# Fitting a nanobody to an Atta Spaetzle domain

A site built largely of β-strands poses a chemical problem: nonpolar side chains, charges and backbone groups lie close together, and a binder must compensate for the water it displaces from each. Here the site belongs to a Spaetzle domain-containing protein from Atta. All structures and binding effects below are computed, and experiments might show otherwise.

Target sequence: MLAKNSSLLHYAYEDVIALSPRLDNEEEPLCLSMERLIRPKTAINVKNQWMYIVQAGKNFFQSIRIEACKEQDGKCRMIDNFAEGYVTMCKQKYIYRELSAISEGGEIVRDYFRLPASCCCHVQFQAIEEKARIRSIS

Starting nanobody: QVQLQESGGGLVQAGGSLRLSCAVSGITFSSYDYYWYRQAPGKQRELVAIISPEGATFYADSAKGRFTISRDNTKNTVYLQMDNLKPEDTAVYYCNAYTYIDNYWGQGTQVTVSS

Modelled complex:
């Protein structure tokens, strides 16, 4: 069991608010996700470099709304016996967001950071060798 | 059940080396960012190092050049190699597994560096 300490949560990285997806009771998503408002303290830019994100006290915060797959690469819900040769899976989609960050030299710079944006069901066709596609008569 | 189990801490003389390990179970190891943090008595917890799933690393200024973070996806283990240790490195070291949904902490391992 992980230690539960309010100082650990406060100190760790971000104030996080879990948000419910805005879906009514007549629509159900094929992929479960969690929508959150986050304040990242570190993030990785388009050049695969970690940077500190500027979060300057009470008067300046860079809050980002994200949507993250609950089970990335898991099978899509509610789809049974999909067409032969196809598989379904939930894929995390990303978007680049511009944020103020601190370079290694300590300067404030603007850069683009890859952040989770949505969770979508994808259908992937599995290749079938041509020799295996012989005419079949049942 | 998610578990992060740190090991490899202990008492070492200044200038010595230690290798910390963090064994991870109950989650898909390869999908997480891993962090090492430390907390000395009476001080705030501070970041030491980060490693991404792709292997990109980051080190706090206090760790640069002396500490190396690594991960082994076949053993589901994160490492922190600490060289040229100094008394100010004395702290409890914590392993942390992070995604935007999940935030898991180990219980920590004590490192004590004597002069």
């Amino acid at each position: 069991m992980l230690a539960k300490n309010s100082s650990l949560l406060h100190y760790a990285y971000e104030d996080v608010i879990a948000l419910s997806p805005r879906l009514d009771n007549e629509e159900e998503p094929l992929c479960l996700s969690m929508e959150r408002l986050i304040r990242p303290k570190t993030a990785i830019n388009v050049k695969n470099q970690w940077m500190y994100i500027v979060q300057a006290g009470k008067n300046f915060f860079q809050s980002i709304r994200i949507e993250a797959c609950k089970e990335q690469d898991g099978k899509c819900r509610m789809i049974d016996n999909f067409a032969e040769g196809y598989v379904t899976m939930c894929k995390q989609k990303y978007i680049y967001r511009e944020l103020s960050a601190i370079s290694e030299g300590g300067e404030i710079v603007r850069d683009y950071f890859r952040l989770p944006a949505s969770c979508c069901c994808h259908v992937q066709f599995q290749a079938i060798e041509e020799k295996a596609r012989i005419r079949s008569i049942s | 059940q998610v578990q992060l189990q740190e090991s490899g801490g202990g008492l070492v003389q200044a200038g010595g080396s230690l290798r910390l390990s963090c064994a991870v179970s109950g989650i898909t190891f390869s999908s997480y960012d891993y962090y090492w943090y430390r907390q000395a008595p009476g001080k705030q917890r501070e970041l030491v190092a980060i490693i991404s799933p792709e292997g990109a690393t980051f080190y706090a200024d206090s760790a640069k050049g002396r500490f190396t973070i690594s991960r082994d996806n076949t053993k589901n283990t994160v490492y922190l190699q600490m060289d040229n240790l100094k008394p100010e490195d004395t702290a409890v070291y914590y392993c942390n597994a992070y995604t935007y949904i999940d935030n898991y902490w180990g219980q920590g391992t004590q490192v004590t560096v004597s002069s």

Numbering is sequential along each chain, with no antibody scheme applied. Each candidate is made from, and compared with, the working design, the best so far.

## The three binding loops

The starting nanobody has no reliable placement on the target, so its contacts are unknown. The first candidate combines p.Tyr35Arg in CDR1 with p.Ser52Arg in CDR2. In the prediction it looks like a worse binder than the working design. It cannot be placed reliably either, so contacts offer no explanation.

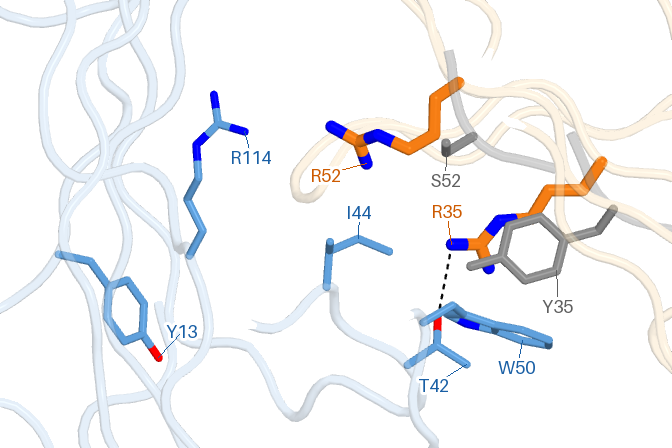
The p.Tyr35Arg and p.Ser52Arg edits, with old side chains gray, new ones orange, and target residues, including Trp50 and Arg114, blue. In every panel, a dashed line is a polar contact in that particular model; the discussion ignores those that don't recur across predictions.

Consider next p.Asp33Asn, p.Phe58Trp, p.Asn96Phe and p.Tyr98Glu, spread over all three loops. Together they are expected to worsen binding. The pose remains uncertain, as does the cause.

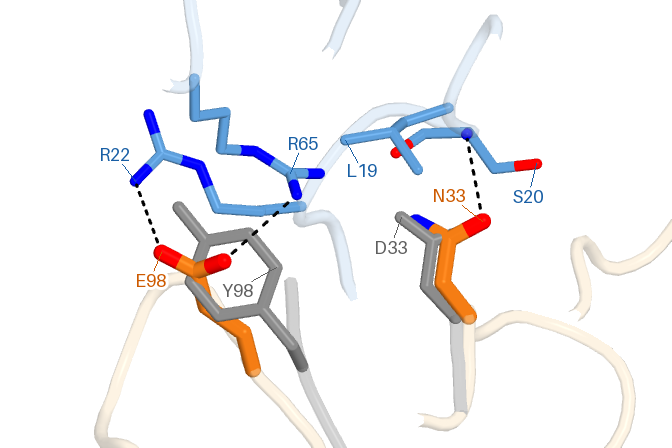
The p.Tyr98Glu and p.Asp33Asn edits with target Arg22 and Arg65, the old binder laid onto the new pose.

Upon p.Tyr100Glu in CDR3, the complex is predicted to form less readily. Trading an aromatic ring for a carboxylate may remove useful packing, but there is no dependable structure to check.

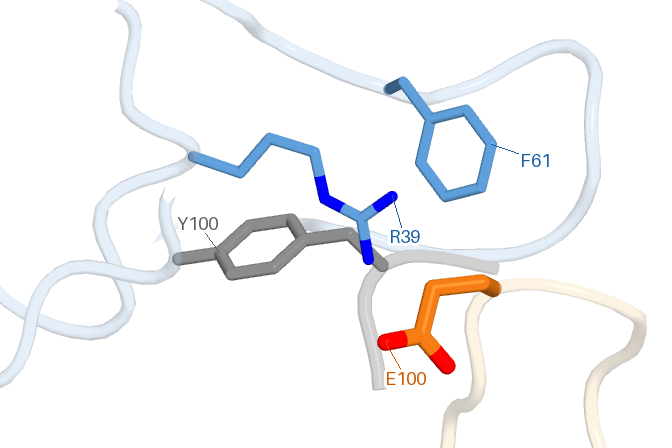
The p.Tyr100Glu edit with target Arg39 and Phe61, the old binder laid onto the new pose.

## CDR2 and CDR3

Still on the starting sequence, p.Ala56Ile in CDR2 is paired with p.Asn103Gln in CDR3. This candidate is modelled as a far better binder and becomes the working design. A credible pose emerges: binder Ile56 rests against target Ile44, Asn48 and Trp50, with a backbone hydrogen bond to Trp50, while binder Gln103 grazes target Tyr13. Isoleucine plausibly covers nonpolar surface beyond alanine's reach, although neither edit is tested alone.

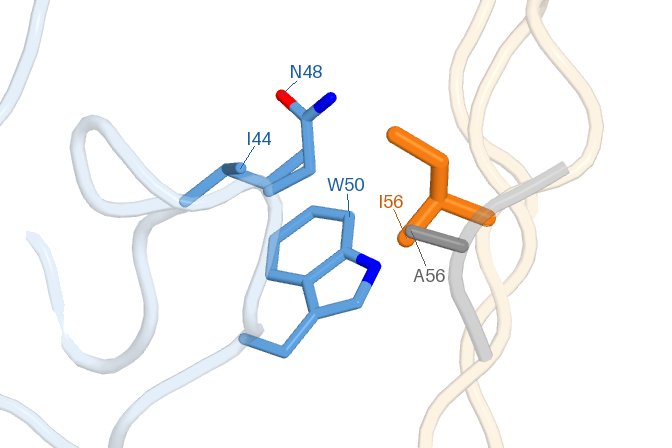
The p.Ala56Ile edit with target Ile44, Asn48 and Trp50.

Consider p.Ser52Glu, which replaces a CDR2 serine in light contact with target Ile44 and Trp50. Predicted binding worsens, and serine stays. The glutamate lies against both residues and forms a salt bridge with target Arg114, but the pose shifts. Although CDR3 gains contacts with target Arg36 and Ala68, binder Ile56 loses its packing and hydrogen bond with Trp50, which probably outweighs the gains.

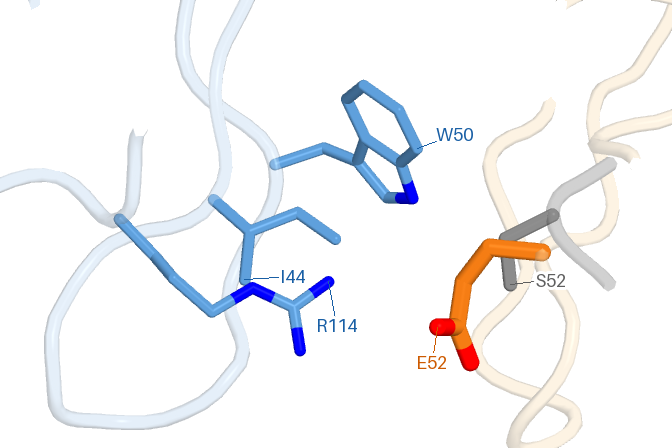
The p.Ser52Glu edit with target Ile44, Trp50 and Arg114.

## CDR1 and the interface rim

The edits p.Tyr35Gln and p.Gln103Ala replace a tyrosine that brushes target Thr42 and Trp50 and the glutamine beside target Tyr13. The modelled complex forms about as readily, so the working design is unchanged. In a shifted pose, binder Gln35 and Ala103 graze target Ala12 and Leu9 respectively, and binder Trp105 meets target Tyr11. Exchanging such marginal contacts apparently matters little.

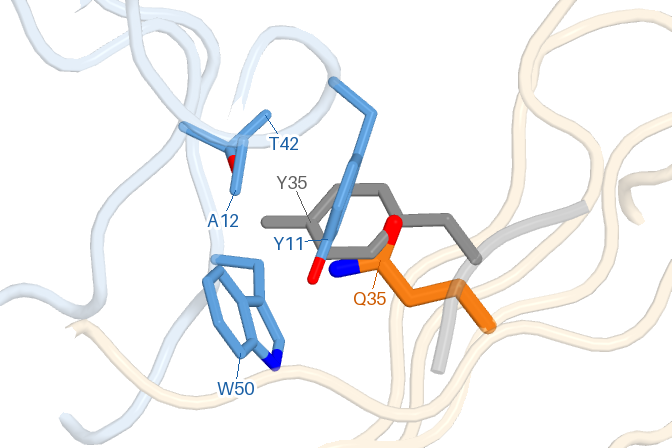
The p.Tyr35Gln edit with target Tyr11, Ala12, Thr42 and Trp50.

The p.Ser31Tyr candidate changes a CDR1 serine with no lasting target contact. It looks like a better binder in the prediction and is carried forward. Tyr31 lies against target Gln72 and Asp73, hydrogen bonding to Asp73 and the Gln72 backbone. Binder Arg45 and Trp105 also settle against target Tyr11. Tyrosine seems to span a gap that serine cannot, bringing a ring and a hydroxyl to a polar loop.

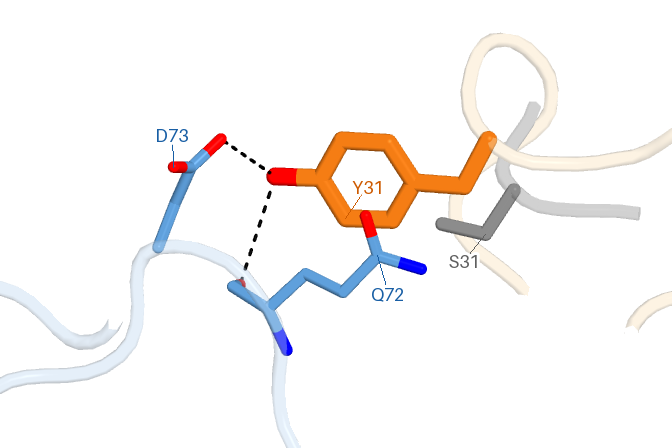
The p.Ser31Tyr edit with target Gln72 and Asp73.

## The surfaces around target Met34 and Trp50

Consider p.Ile101Arg, at a CDR3 residue resting on target Met34. It is expected to worsen binding greatly and is dropped. No reliable pose remains, suggesting that a long, charged side chain suits this nonpolar contact poorly.

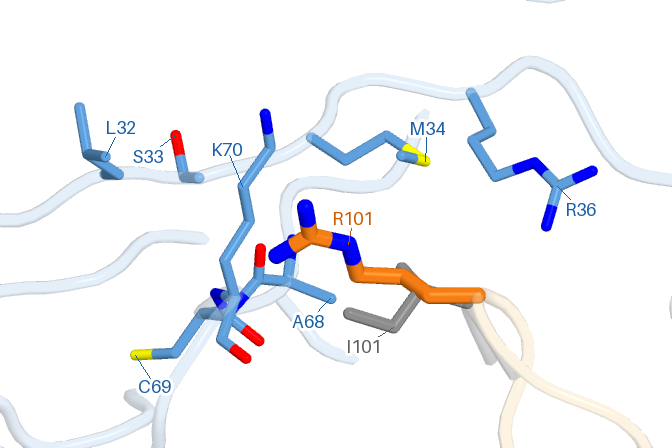
The p.Ile101Arg variant laid onto the earlier pose, with target Met34, Arg36 and Ala68.

Upon p.Ser52Pro, which replaces a serine now lying against target Trp50, the complex is predicted to form far less readily. Its placement becomes uncertain. Proline lacks an amide hydrogen and restricts the backbone, so it may, like glutamate here, disturb how CDR2 meets Trp50.

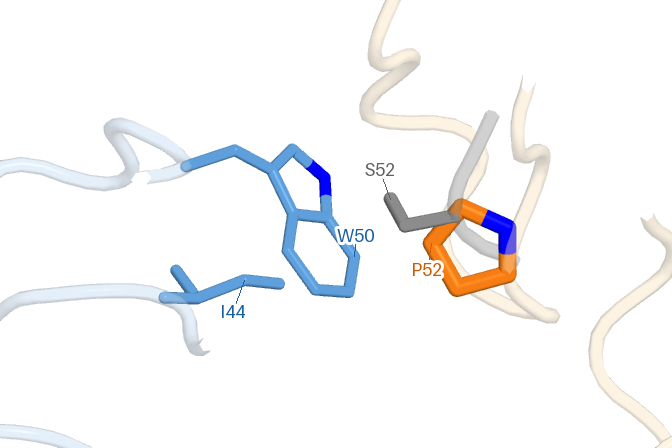
The p.Ser52Pro edit with target Ile44 and Trp50.

The next candidate carries p.Asp33Glu, p.Tyr35Phe, p.Ile56Tyr and p.Phe58Leu. Binder Asp33, Ile56 and Phe58 engage target Trp50 and its neighbours Ile44, Asn48 and Tyr52, while binder Tyr35 meets target Ala12. The variant is modelled as a far worse binder, without a trustworthy pose. Reshaping so much of one surface may spoil the fit, but no single edit can be blamed.

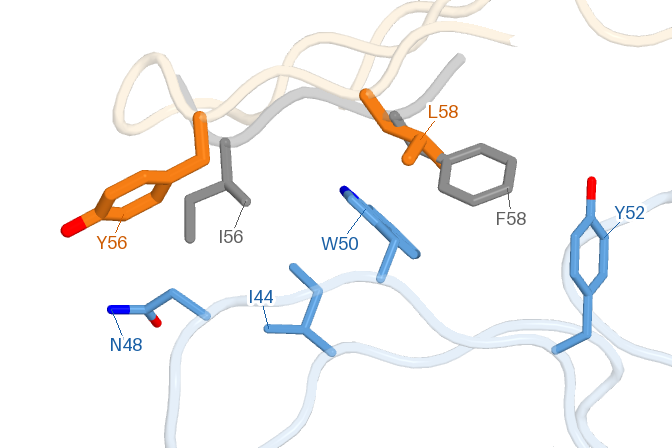
The p.Ile56Tyr and p.Phe58Leu edits with target Ile44, Asn48, Trp50 and Tyr52.

Consider p.Phe58Met, p.Ile101Gln, p.Gln103Ser and p.Tyr104Gln. In the binder, Phe58 covers target Trp50 and Tyr52, Ile101 covers target Met34, Gln103 skims target Lys4, Leu9 and His10, and Tyr104 has no consistent partner. Predicted binding falls sharply, and the pose is unresolved. Weakened nonpolar packing is one possible cause.

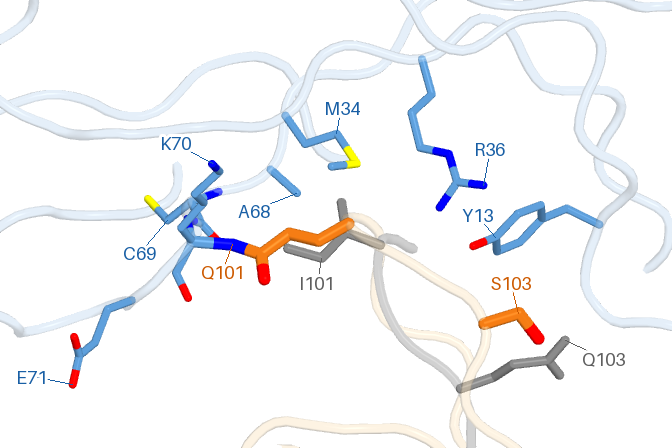
The p.Ile101Gln and p.Gln103Ser edits with target Tyr13, Met34 and Ala68.

The edits p.Phe58Lys, p.Thr99Asn, p.Ile101Leu and p.Gln103Asn revisit three of those positions and add binder Thr99, which brushes target Tyr13. The modelled complex forms more readily, and this becomes the working design. Binder Lys58 keeps the contacts with target Trp50 and Tyr52 and adds a salt bridge to target Glu104. Binder Leu101 reaches target Ala68 as well as Met34, while neither asparagine holds a contact. The pose shifts, separating binder Arg45 and Leu47 from target Tyr11 and Tyr52 respectively. Lysine's hydrocarbon stem and charged tip may help, as may leucine's shape, but their contributions cannot be separated.

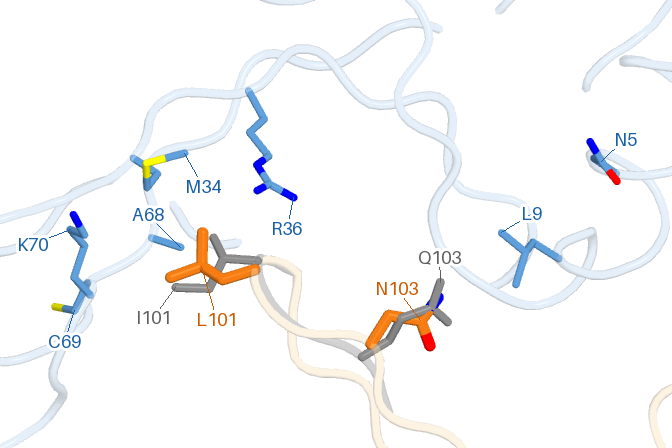
The p.Ile101Leu and p.Gln103Asn edits with target Leu9, Met34 and Ala68.

## The CDR3 tip and neighbouring loops

The p.Leu101Glu candidate replaces the leucine against target Met34 and Ala68. It looks like a far worse binder in the prediction and cannot be placed with confidence. Since both charges fare badly here, the likely requirement is nonpolar character.

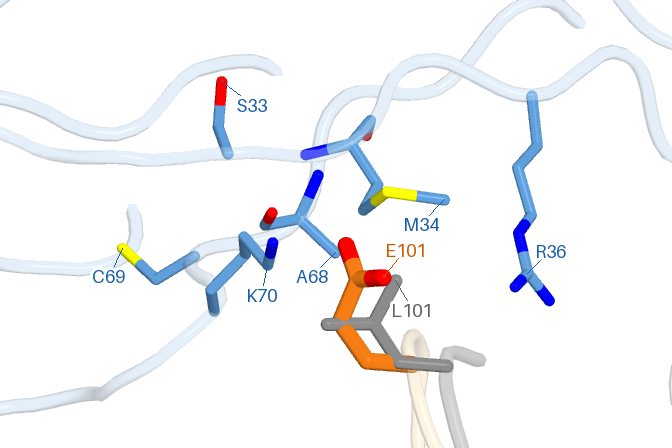
The p.Leu101Glu variant laid onto the earlier pose, with target Met34, Arg36 and Ala68.

Consider p.Tyr31His, p.Ile50Val, p.Thr57Asn and p.Leu101Gln. Besides that same leucine, they replace the tyrosine at target Gln72 and Asp73, an isoleucine on target Thr42 and Trp50, and a threonine grazing Trp50. Binding is expected to worsen greatly, and no dependable pose survives. A polar residue at binder position 101 is again a suspect, though the other edits may contribute.

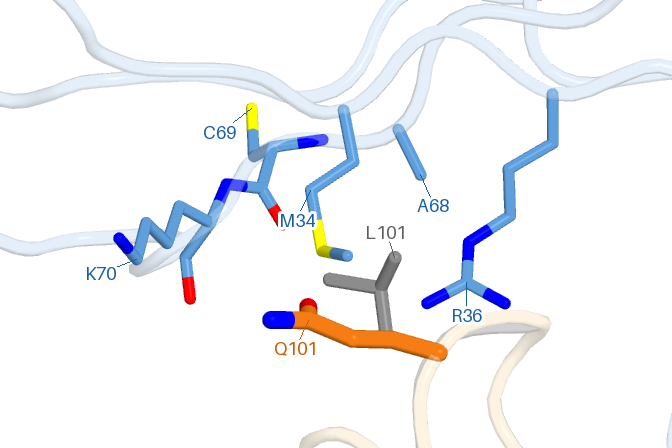
The p.Leu101Gln edit with target Met34, Arg36 and Ala68.

Another candidate combines p.Asp33Ala, p.Tyr35Trp, p.Ile56Phe and p.Tyr100Asn. The first three positions border target Trp50. Binder Tyr100 nestles against target Ile38, Ile66 and Pro116, with a backbone hydrogen bond to target Arg36. The complex is predicted to form far less readily, and its geometry is uncertain. Crowding near Trp50 or loss of the Tyr100 ring could be responsible.

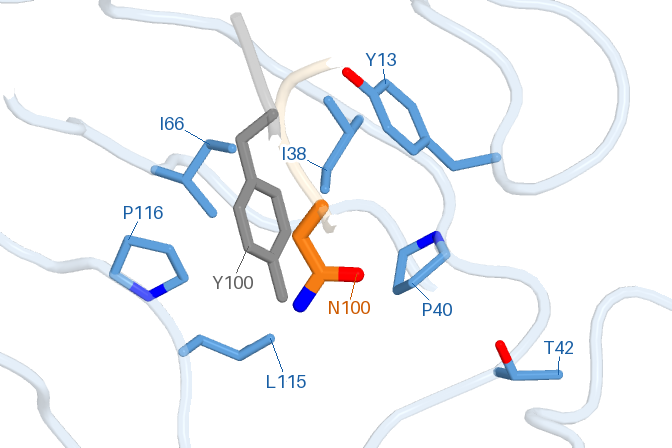
The p.Tyr100Asn edit with target Ile38, Ile66 and Pro116.

## The whole interface

The best design carries p.Ser31Tyr, p.Ala56Ile, p.Phe58Lys, p.Thr99Asn and p.Ile101Leu, with position 103 restored to asparagine. It is predicted to bind far better than the start, with moderate confidence in its interface.

Final sequence: QVQLQESGGGLVQAGGSLRLSCAVSGITFSYYDYYWYRQAPGKQRELVAIISPEGITKYADSAKGRFTISRDNTKNTVYLQMDNLKPEDTAVYYCNAYNYLDNYWGQGTQVTVSS

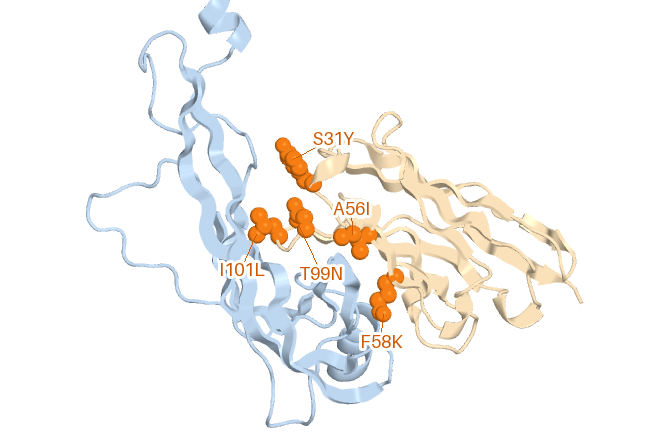
The final complex, target pale blue and binder pale orange, with side chains that differ from the start as orange spheres.

The predictions favor close coverage of target Trp50 and its neighbours by CDR2: isoleucines at 50 and 56, a small serine at 52, and a lysine at 58 that also reaches target Glu104. In CDR3 they favor aromatic Tyr100 and an aliphatic residue at 101 against target Met34. At the rim, binder Tyr31 hydrogen bonds to target Asp73. Binder Glu54 pairs with target Arg114 and binder Tyr98 meets target Tyr13, though neither is tested alone.

Single edits give the clearest support at binder positions 31, 52, 100 and 101. The predictions disfavor charge at 101, glutamate at 100, and proline or glutamate at 52. Less certainly, because the edits come in groups, they also disfavor glutamine at 101 and aromatic rings at 56.